User: The target is the Gins51 C-terminal domain-containing protein: MYNELLDKWKNELKNKELEVLPGDFVQKIANYLKEIAKEQKMLDKKTVKASLLKIEEHNVKRMLDDMTRIRYKKLIKTAVRGVEKAQGLMSFEEKVYSNLRAASETYQTFIKEIFYGRGEKAESESKFAILRILKDVPQIVGSDMKVYGPFKAEDIAVMPFGNAKILVKQDLASEIEIG

The starting design is a 72-residue minibinder: SDEEIREIAERLRQHLRFYSEAMGAISEEEIEEIVRRVLEDGSADAMEEGVALLESLKAEDEARRAAEEALQ

Predicted structure:
Amino acid sequence: MYNELLDKWKNELKNKELEVLPGDFVQKIANYLKEIAKEQKMLDKKTVKASLLKIEEHNVKRMLDDMTRIRYKKLIKTAVRGVEKAQGLMSFEEKVYSNLRAASETYQTFIKEIFYGRGEKAESESKFAILRILKDVPQIVGSDMKVYGPFKAEDIAVMPFGNAKILVKQDLASEIEIG
Amino acid sequence: SDEEIREIAERLRQHLRFYSEAMGAISEEEIEEIVRRVLEDGSADAMEEGVALLESLKAEDEARRAAEEALQ
């Protein structure tokens, strides 16, 4: 396990693109750290073997810290470039990447509206509405790429104005006006 | 025992390679010399010298990283 981690770490530092990691890489590393901790408890602290194992644990954590920091920067760069699906992601990174893509798209849309002198329109489109839900509404993806619902009748919901308008038009919700 | 000595030598090689890649502070030739001494000598002194070098490299790496953070 150590040599596999070392190779992946070295390549991650060297290459501009994300290093392709096996889907079970996180689980393998978690299991490896667990075995190190277990062995450490069983060893006499004065031995050479105990000293080497302590250094091993330190180095594993050091490599993981480097890899996760570098990979996050690469994910951000990839998301800004507009790549729809990044390759070689660990399981938890897929959700992180989806969120980064959504944030990048929102930011670029807002900046474009400013450049065309439509800043008020961009702000209006990101406005939220408050709704009273009239009928059960299944889980939906908002225009901000976030998940809303599911909602039950008589729930109070807050969602982007564009989504809210659709639910009101379909008689699934009623808009609550403040003021 | 011979098996224990070989295990210790391999762990030394692996950790020295990490510091070689991280800092460039030790060459592959120096790593193999240290490993060879542990395998041939097999003494506690040879193994402890290897561990002492690792601790020194670890301390150097930590100091280098701390200095880099302070500049940011």
């Amino acid at each position: 396990m150590y040599n596999e981690l070392l190779d992946k770490w070295k390549n991650e530092l060297k290459n501009k693109e994300l290093e392709v990691l096996p889907g079970d890489f996180v689980q393998k590393i978690a299991n490896y750290l667990k075995e190190i901790a277990k062995e450490q408890k069983m060893l006499d602290k004065k031995t050479v073997k105990a000293s080497l194992l302590k250094i091993e644990e330190h180095n594993v954590k050091r490599m993981l810290d480097d890899m996760t920091r570098i990979r996050y920067k690469k994910l951000i760069k990839t998301a800004v470039r507009g790549v729809e699906k990044a390759q070689g992601l660990m399981s938890f990174e897929e959700k992180v990447y989806s969120n980064l893509r959504a944030a990048s798209e929102t930011y670029q849309t807002f900046i474009k509206e400013i450049f065309y002198g439509r800043g008020e329109k961009a702000e209006s489109e990101s406005k939220f509405a408050i709704l009273r839900i009239l009928k059960d509404v299944p889980q939906i993806v908002g225009s901000d790429m976030k998940v809303y619902g599911p909602f039950k009748a008589e729930d109070i919901a807050v969602m982007p104005f564009g989504n809210a308008k659709i639910l009101v038009k379909q008689d699934l919700a009623s808009e609550i006006e403040i003021g | 025992s011979d098996e224990e000595i070989r295990e210790i030598a391999e762990r030394l090689r692996q950790h020295l390679r990490f510091y070689s890649e991280a800092m460039g502070a030790i060459s592959e030739e120096e790593i193999e010399e240290i490993v060879r001494r542990v395998l041939e000598d097999g003494s506690a002194d040879a193994m402890e010298e290897g561990v002492a070098l690792l601790e020194s490299l670890k301390a150097e790496d930590e100091a280098r990283r701390a200095a880099e953070e302070a500049l940011q």

How does it sit on the target?

Reply: Its first and third helices lie against a helical surface. On helix 1, binder I8 and L12 meet target L52, F18 nestles among target residues including L6, W9 and M63, and E7, R11 and E21 form salt bridges with target K49, E56 and K10. Helix 3 runs from target V48 past I55 to the charged R62, D65 and D66.

All structures and binding effects here are computed, not measured. Each candidate is compared with the template, the best design so far.

User: Evaluate E21H: is the predicted binder better, worse or equivalent?

Reply: Equivalent, so the template stays. Histidine on helix 1 still rests against target W9 and K10 but gives up the salt bridge to K10, while binder E69 gains one with target R69. The original bridge may be worth little, or the new one may compensate.

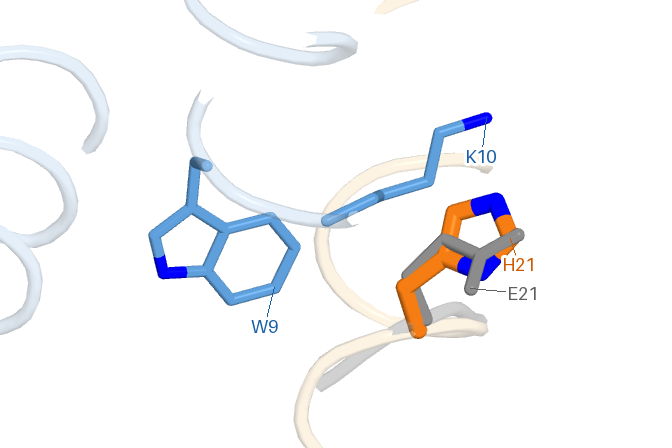
E21H beside target W9 and K10, with the old side chain gray, the new one orange and target residues blue. Throughout, dashed lines are the polar contacts of just the one model drawn; only those that persist from model to model count as bonds in the text.

User: Does R65K weaken or strengthen the modelled association?

Reply: It does neither, and R65 is kept. This helix 3 arginine pairs with target D65 and D66 while lying against the like-charged R62. Lysine loses only the link to D65, suggesting that a positive charge reaching D66 is enough.

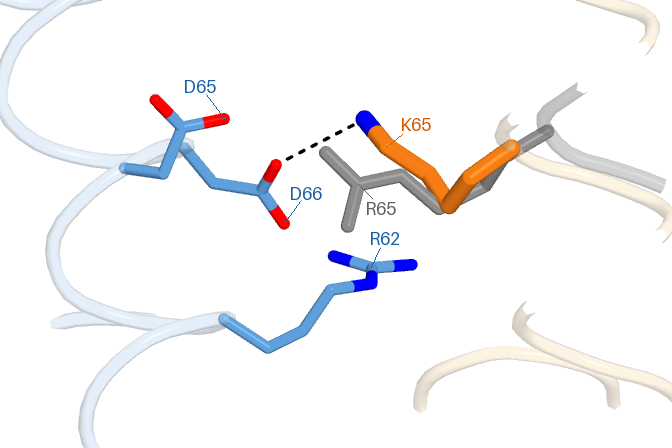
R65K with target R62, D65 and D66.

User: How does L54Y affect the computed favorability of binding?

Reply: It goes down sharply, and the candidate is dropped. Binder L54, on helix 3, sits against target I55. With tyrosine, the binder cannot be placed reliably, so there are no new contacts to interpret. The larger ring may simply not fit.

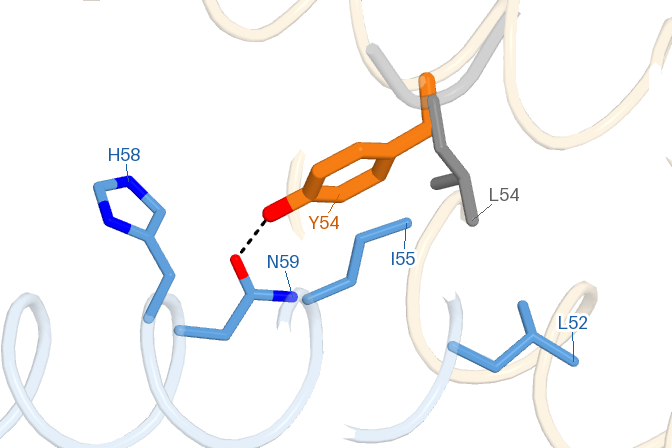
L54Y with target L52, I55, H58 and N59.

User: Which direction does predicted affinity move with D61Y?

Reply: Upward, and this candidate becomes the template. The helix 3 aspartate forms a salt bridge with target R62, whereas tyrosine lies against that arginine. Binder E62 takes over the bridge and adds a hydrogen bond to target H58, though binder F18 loses touch with R62. Aromatic rings suit arginine's flat charged group, so the benefit may come from adding that surface while a neighbor supplies the charge.

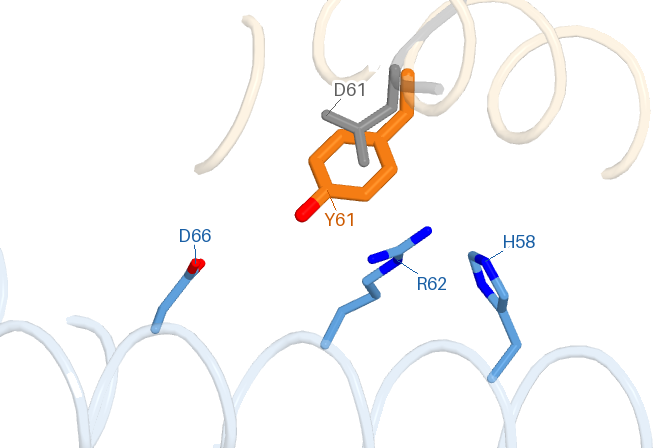
D61Y with target H58, R62 and D66.

User: Is the target expected to be bound less tightly after Q14A+V51W?

Reply: Yes, less tightly, so neither mutation is kept. On helix 1, Q14 touches target Y2 and N3, but alanine reaches only Y2. On helix 3, tryptophan extends valine's contact with target L52 to S51 and I55, while binder M47 parts from target V48. Either the trimmed glutamine or the bulky ring could be responsible.

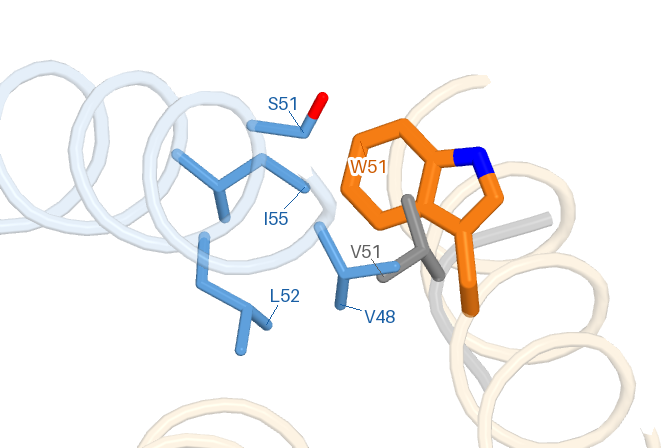
V51W with target V48, S51, L52 and I55.

User: Say we put L54M into the binder. Gain, loss or no real change?

Reply: A predicted loss, so leucine stays. Methionine keeps target I55 and also reaches L52, so the contacts alone don't explain it. Taken with the tyrosine result, it suggests that this site prefers leucine's compact, branched shape.

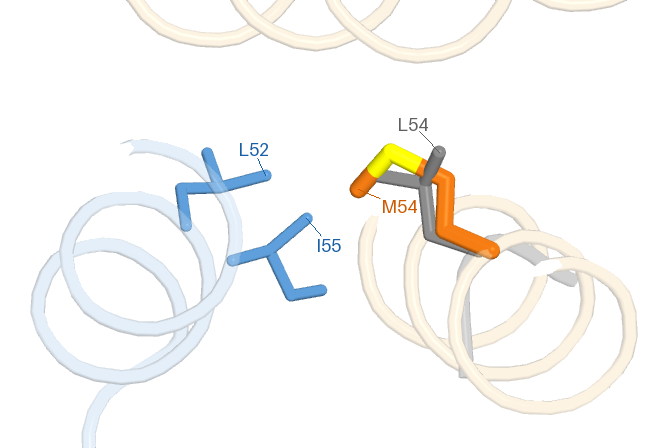
L54M with target L52 and I55.

User: Evaluate A22K: better binder, worse or equivalent?

Reply: Far worse in the prediction, and the template is unchanged. Binder A22, on helix 1, touches target W9. Lysine keeps that contact and adds a salt bridge to target D66, but binder F18 loses target L6. A long, charged side chain in a spot suited to a methyl group may disturb the neighboring hydrophobic fit more than a bridge can repay.

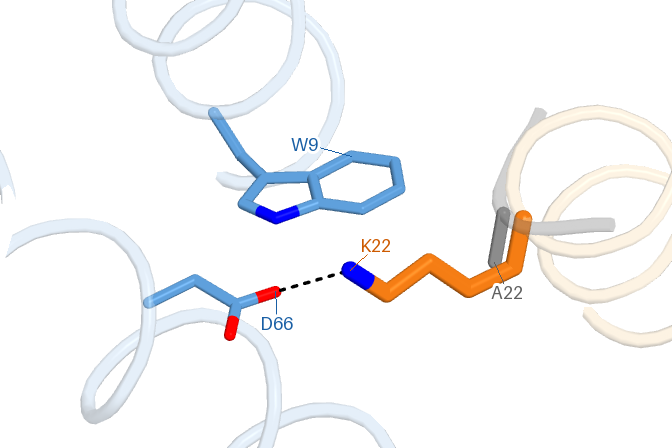
A22K with target W9 and D66.

User: Does R17V+A44Q weaken or strengthen the association?

Reply: It is predicted to strengthen it, and both mutations enter the template. On helix 1, arginine only grazes target L6, whereas valine settles against it, a natural match between nonpolar side chains. On helix 3, A44 has no consistent partner, and glutamine just brushes target V48. The contacts point toward valine, but neither mutation appears alone, so the credit stays with the pair.

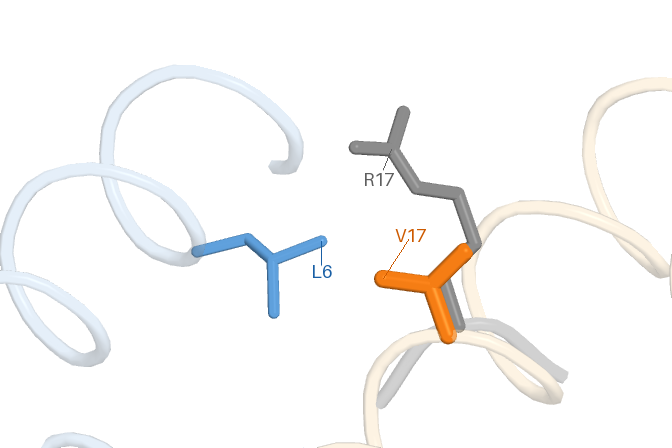
R17V with target L6.

User: How is the favorability of binding affected by V17I?

Reply: It is essentially unaffected in the model, so valine remains. Both branched side chains lie against target L6, and isoleucine's extra carbon finds no new partner.

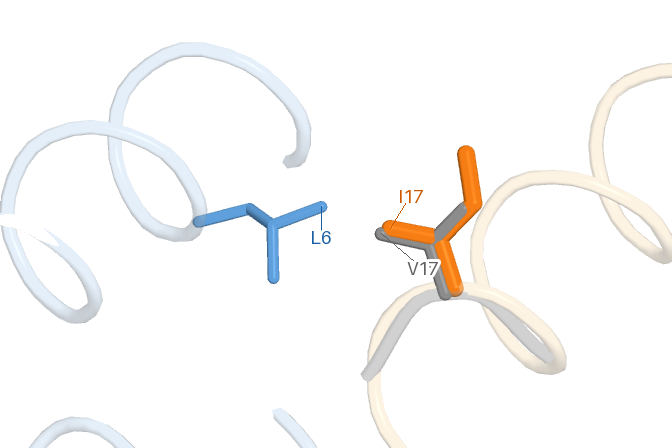
V17I with target L6.

User: Which way does the expected affinity move with E55Q?

Reply: Nowhere; it stays put, as does the template. Binder E55, on helix 3, leans on target I55, while glutamine only skims it. The glutamate has no salt bridge to the target, which may be why its charge is dispensable.

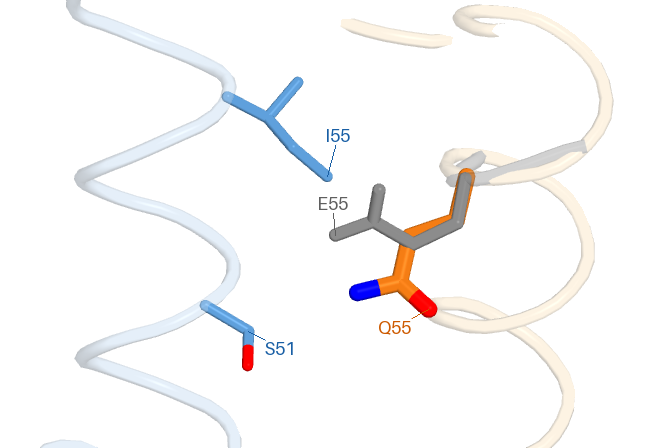
E55Q with target S51 and I55.

User: Will the target be bound less tightly after M47H?

Reply: No, about equally tightly by prediction, and M47 is retained. Histidine preserves this helix 3 position's contact with target V48, and binder V51 picks up target S51. The site seems to tolerate a more polar residue.

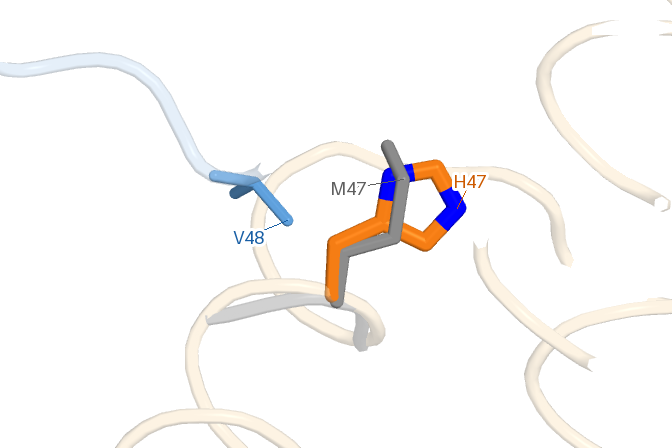
M47H with target V48.

User: Suppose the binder carries R65F. Gain, loss or no real change?

Reply: A loss in computed binding, so arginine stays. Phenylalanine still lies against target R62 and removes the like-charge proximity to R62 and R69, but it forfeits the salt bridges to target D65 and D66. Since lysine is tolerated, pairing with this acidic patch appears to outweigh the nearby repulsion.

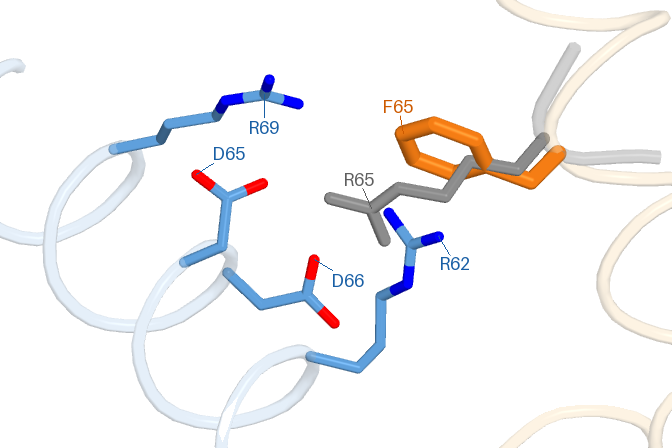
R65F with target R62, D65, D66 and R69.

User: Evaluate H15S: better, worse or equivalent?

Reply: A better binder, as predicted, and the new template. Histidine on helix 1 contacts target Y2, I55 and E56 and hydrogen-bonds to Y2 and the L52 backbone. Serine only lightly touches target Y2, I55, E56 and N59. Around it, however, binder Q14 gains a backbone hydrogen bond with target Y2, Y19 settles against target N59, and V51 meets target S51. The smaller residue plausibly lets its neighbors seat more closely, so even a well-connected side chain can be worth replacing.

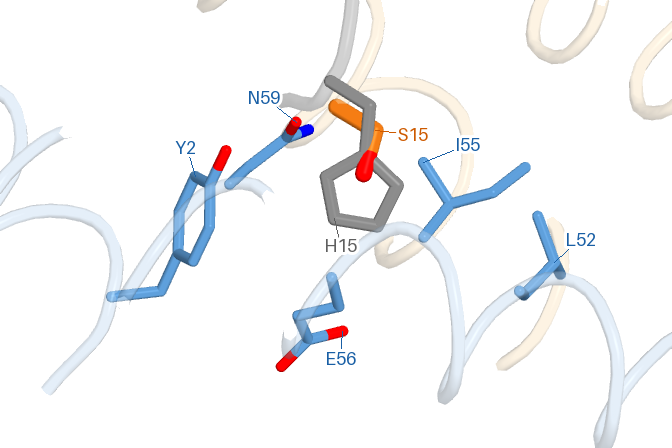
H15S with target Y2, L52, I55, E56 and N59.

User: Does I8V+Y19L weaken or strengthen the predicted association?

Reply: Neither, and these helix 1 mutations are set aside. Valine keeps isoleucine's contacts with target V48 and L52. Leucine loses tyrosine's hydrogen bond to target N59 and hardly reaches that residue. Binder S15 now bonds to N59 instead, and Y61 meets target H58, which may offset the loss.

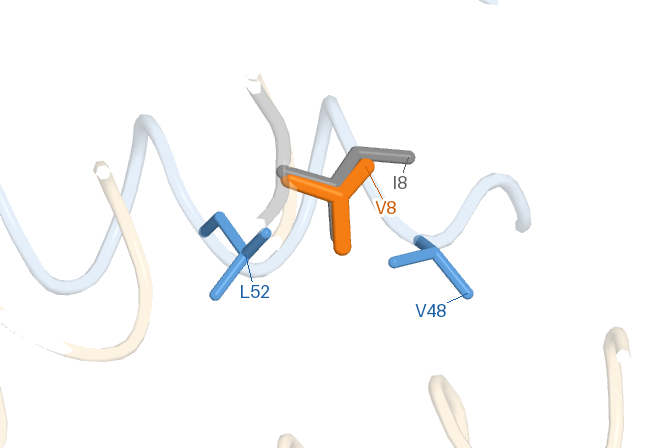
I8V with target V48 and L52.

User: On this template, how does E55Q affect the favorability of binding?

Reply: Again it is predicted to be unaffected, and E55 stays. Glutamine trades glutamate's firmer contact with target I55 for glancing ones with S51 and I55. On both templates, the charge seems to matter little.

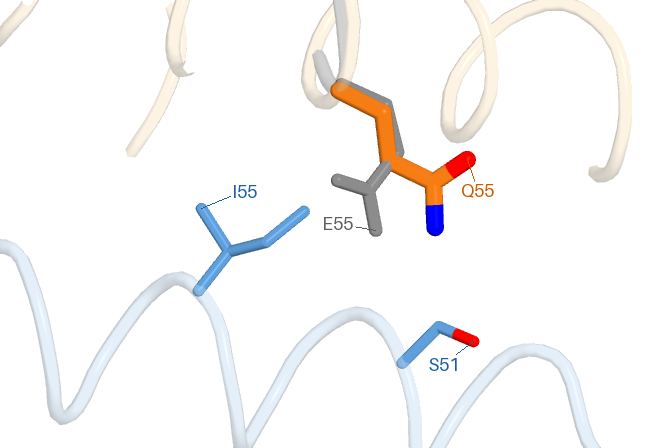
E55Q with target S51 and I55.

User: Which design comes out best overall?

Reply: The one carrying H15S+R17V+A44Q+D61Y. It is predicted to bind far better than the start, with a confidently modelled interface.

Its sequence is: SDEEIREIAERLRQSLVFYSEAMGAISEEEIEEIVRRVLEDGSQDAMEEGVALLESLKAEYEARRAAEEALQ

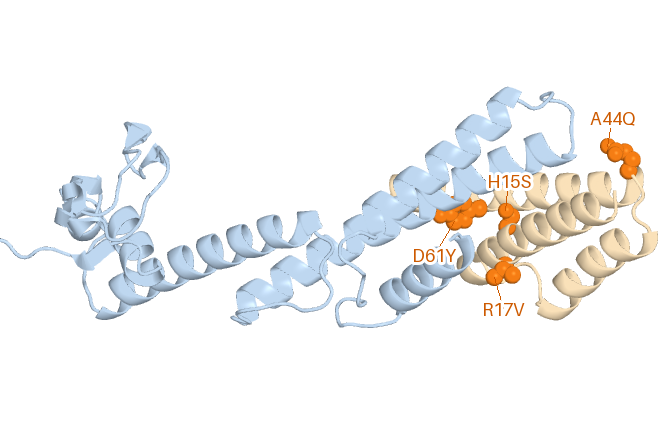
The whole final complex, with the target pale blue, the binder pale orange and side chains that differ from the start as orange spheres.

User: What does this target want from a binder?

Reply: The predictions favor closely fitting nonpolar side chains over its hydrophobic patches. Binder V17, F18 and A22 cover the area around target L6 and W9, while I8, L12, M47, V51 and L54 cover target V48, L52 and I55. Valine or isoleucine suits binder position 17, leucine suits 54, and small residues suit 15 and 22.

At the charged patch, they favor tyrosine at binder 61 against target R62, with binder E62 supplying the salt bridge, and arginine or lysine at 65 facing target D66. Binder E7 and R11 also hold salt bridges, though no candidate probes their value. Positions 21, 47 and 55 appear more forgiving.

The changes to avoid are lysine at 22, tyrosine or methionine at 54, phenylalanine in place of the positive charge at 65, and Q14A+V51W together. Several of these add contacts yet lower predicted affinity, which suggests that a side chain helps here only when it also fits its surroundings.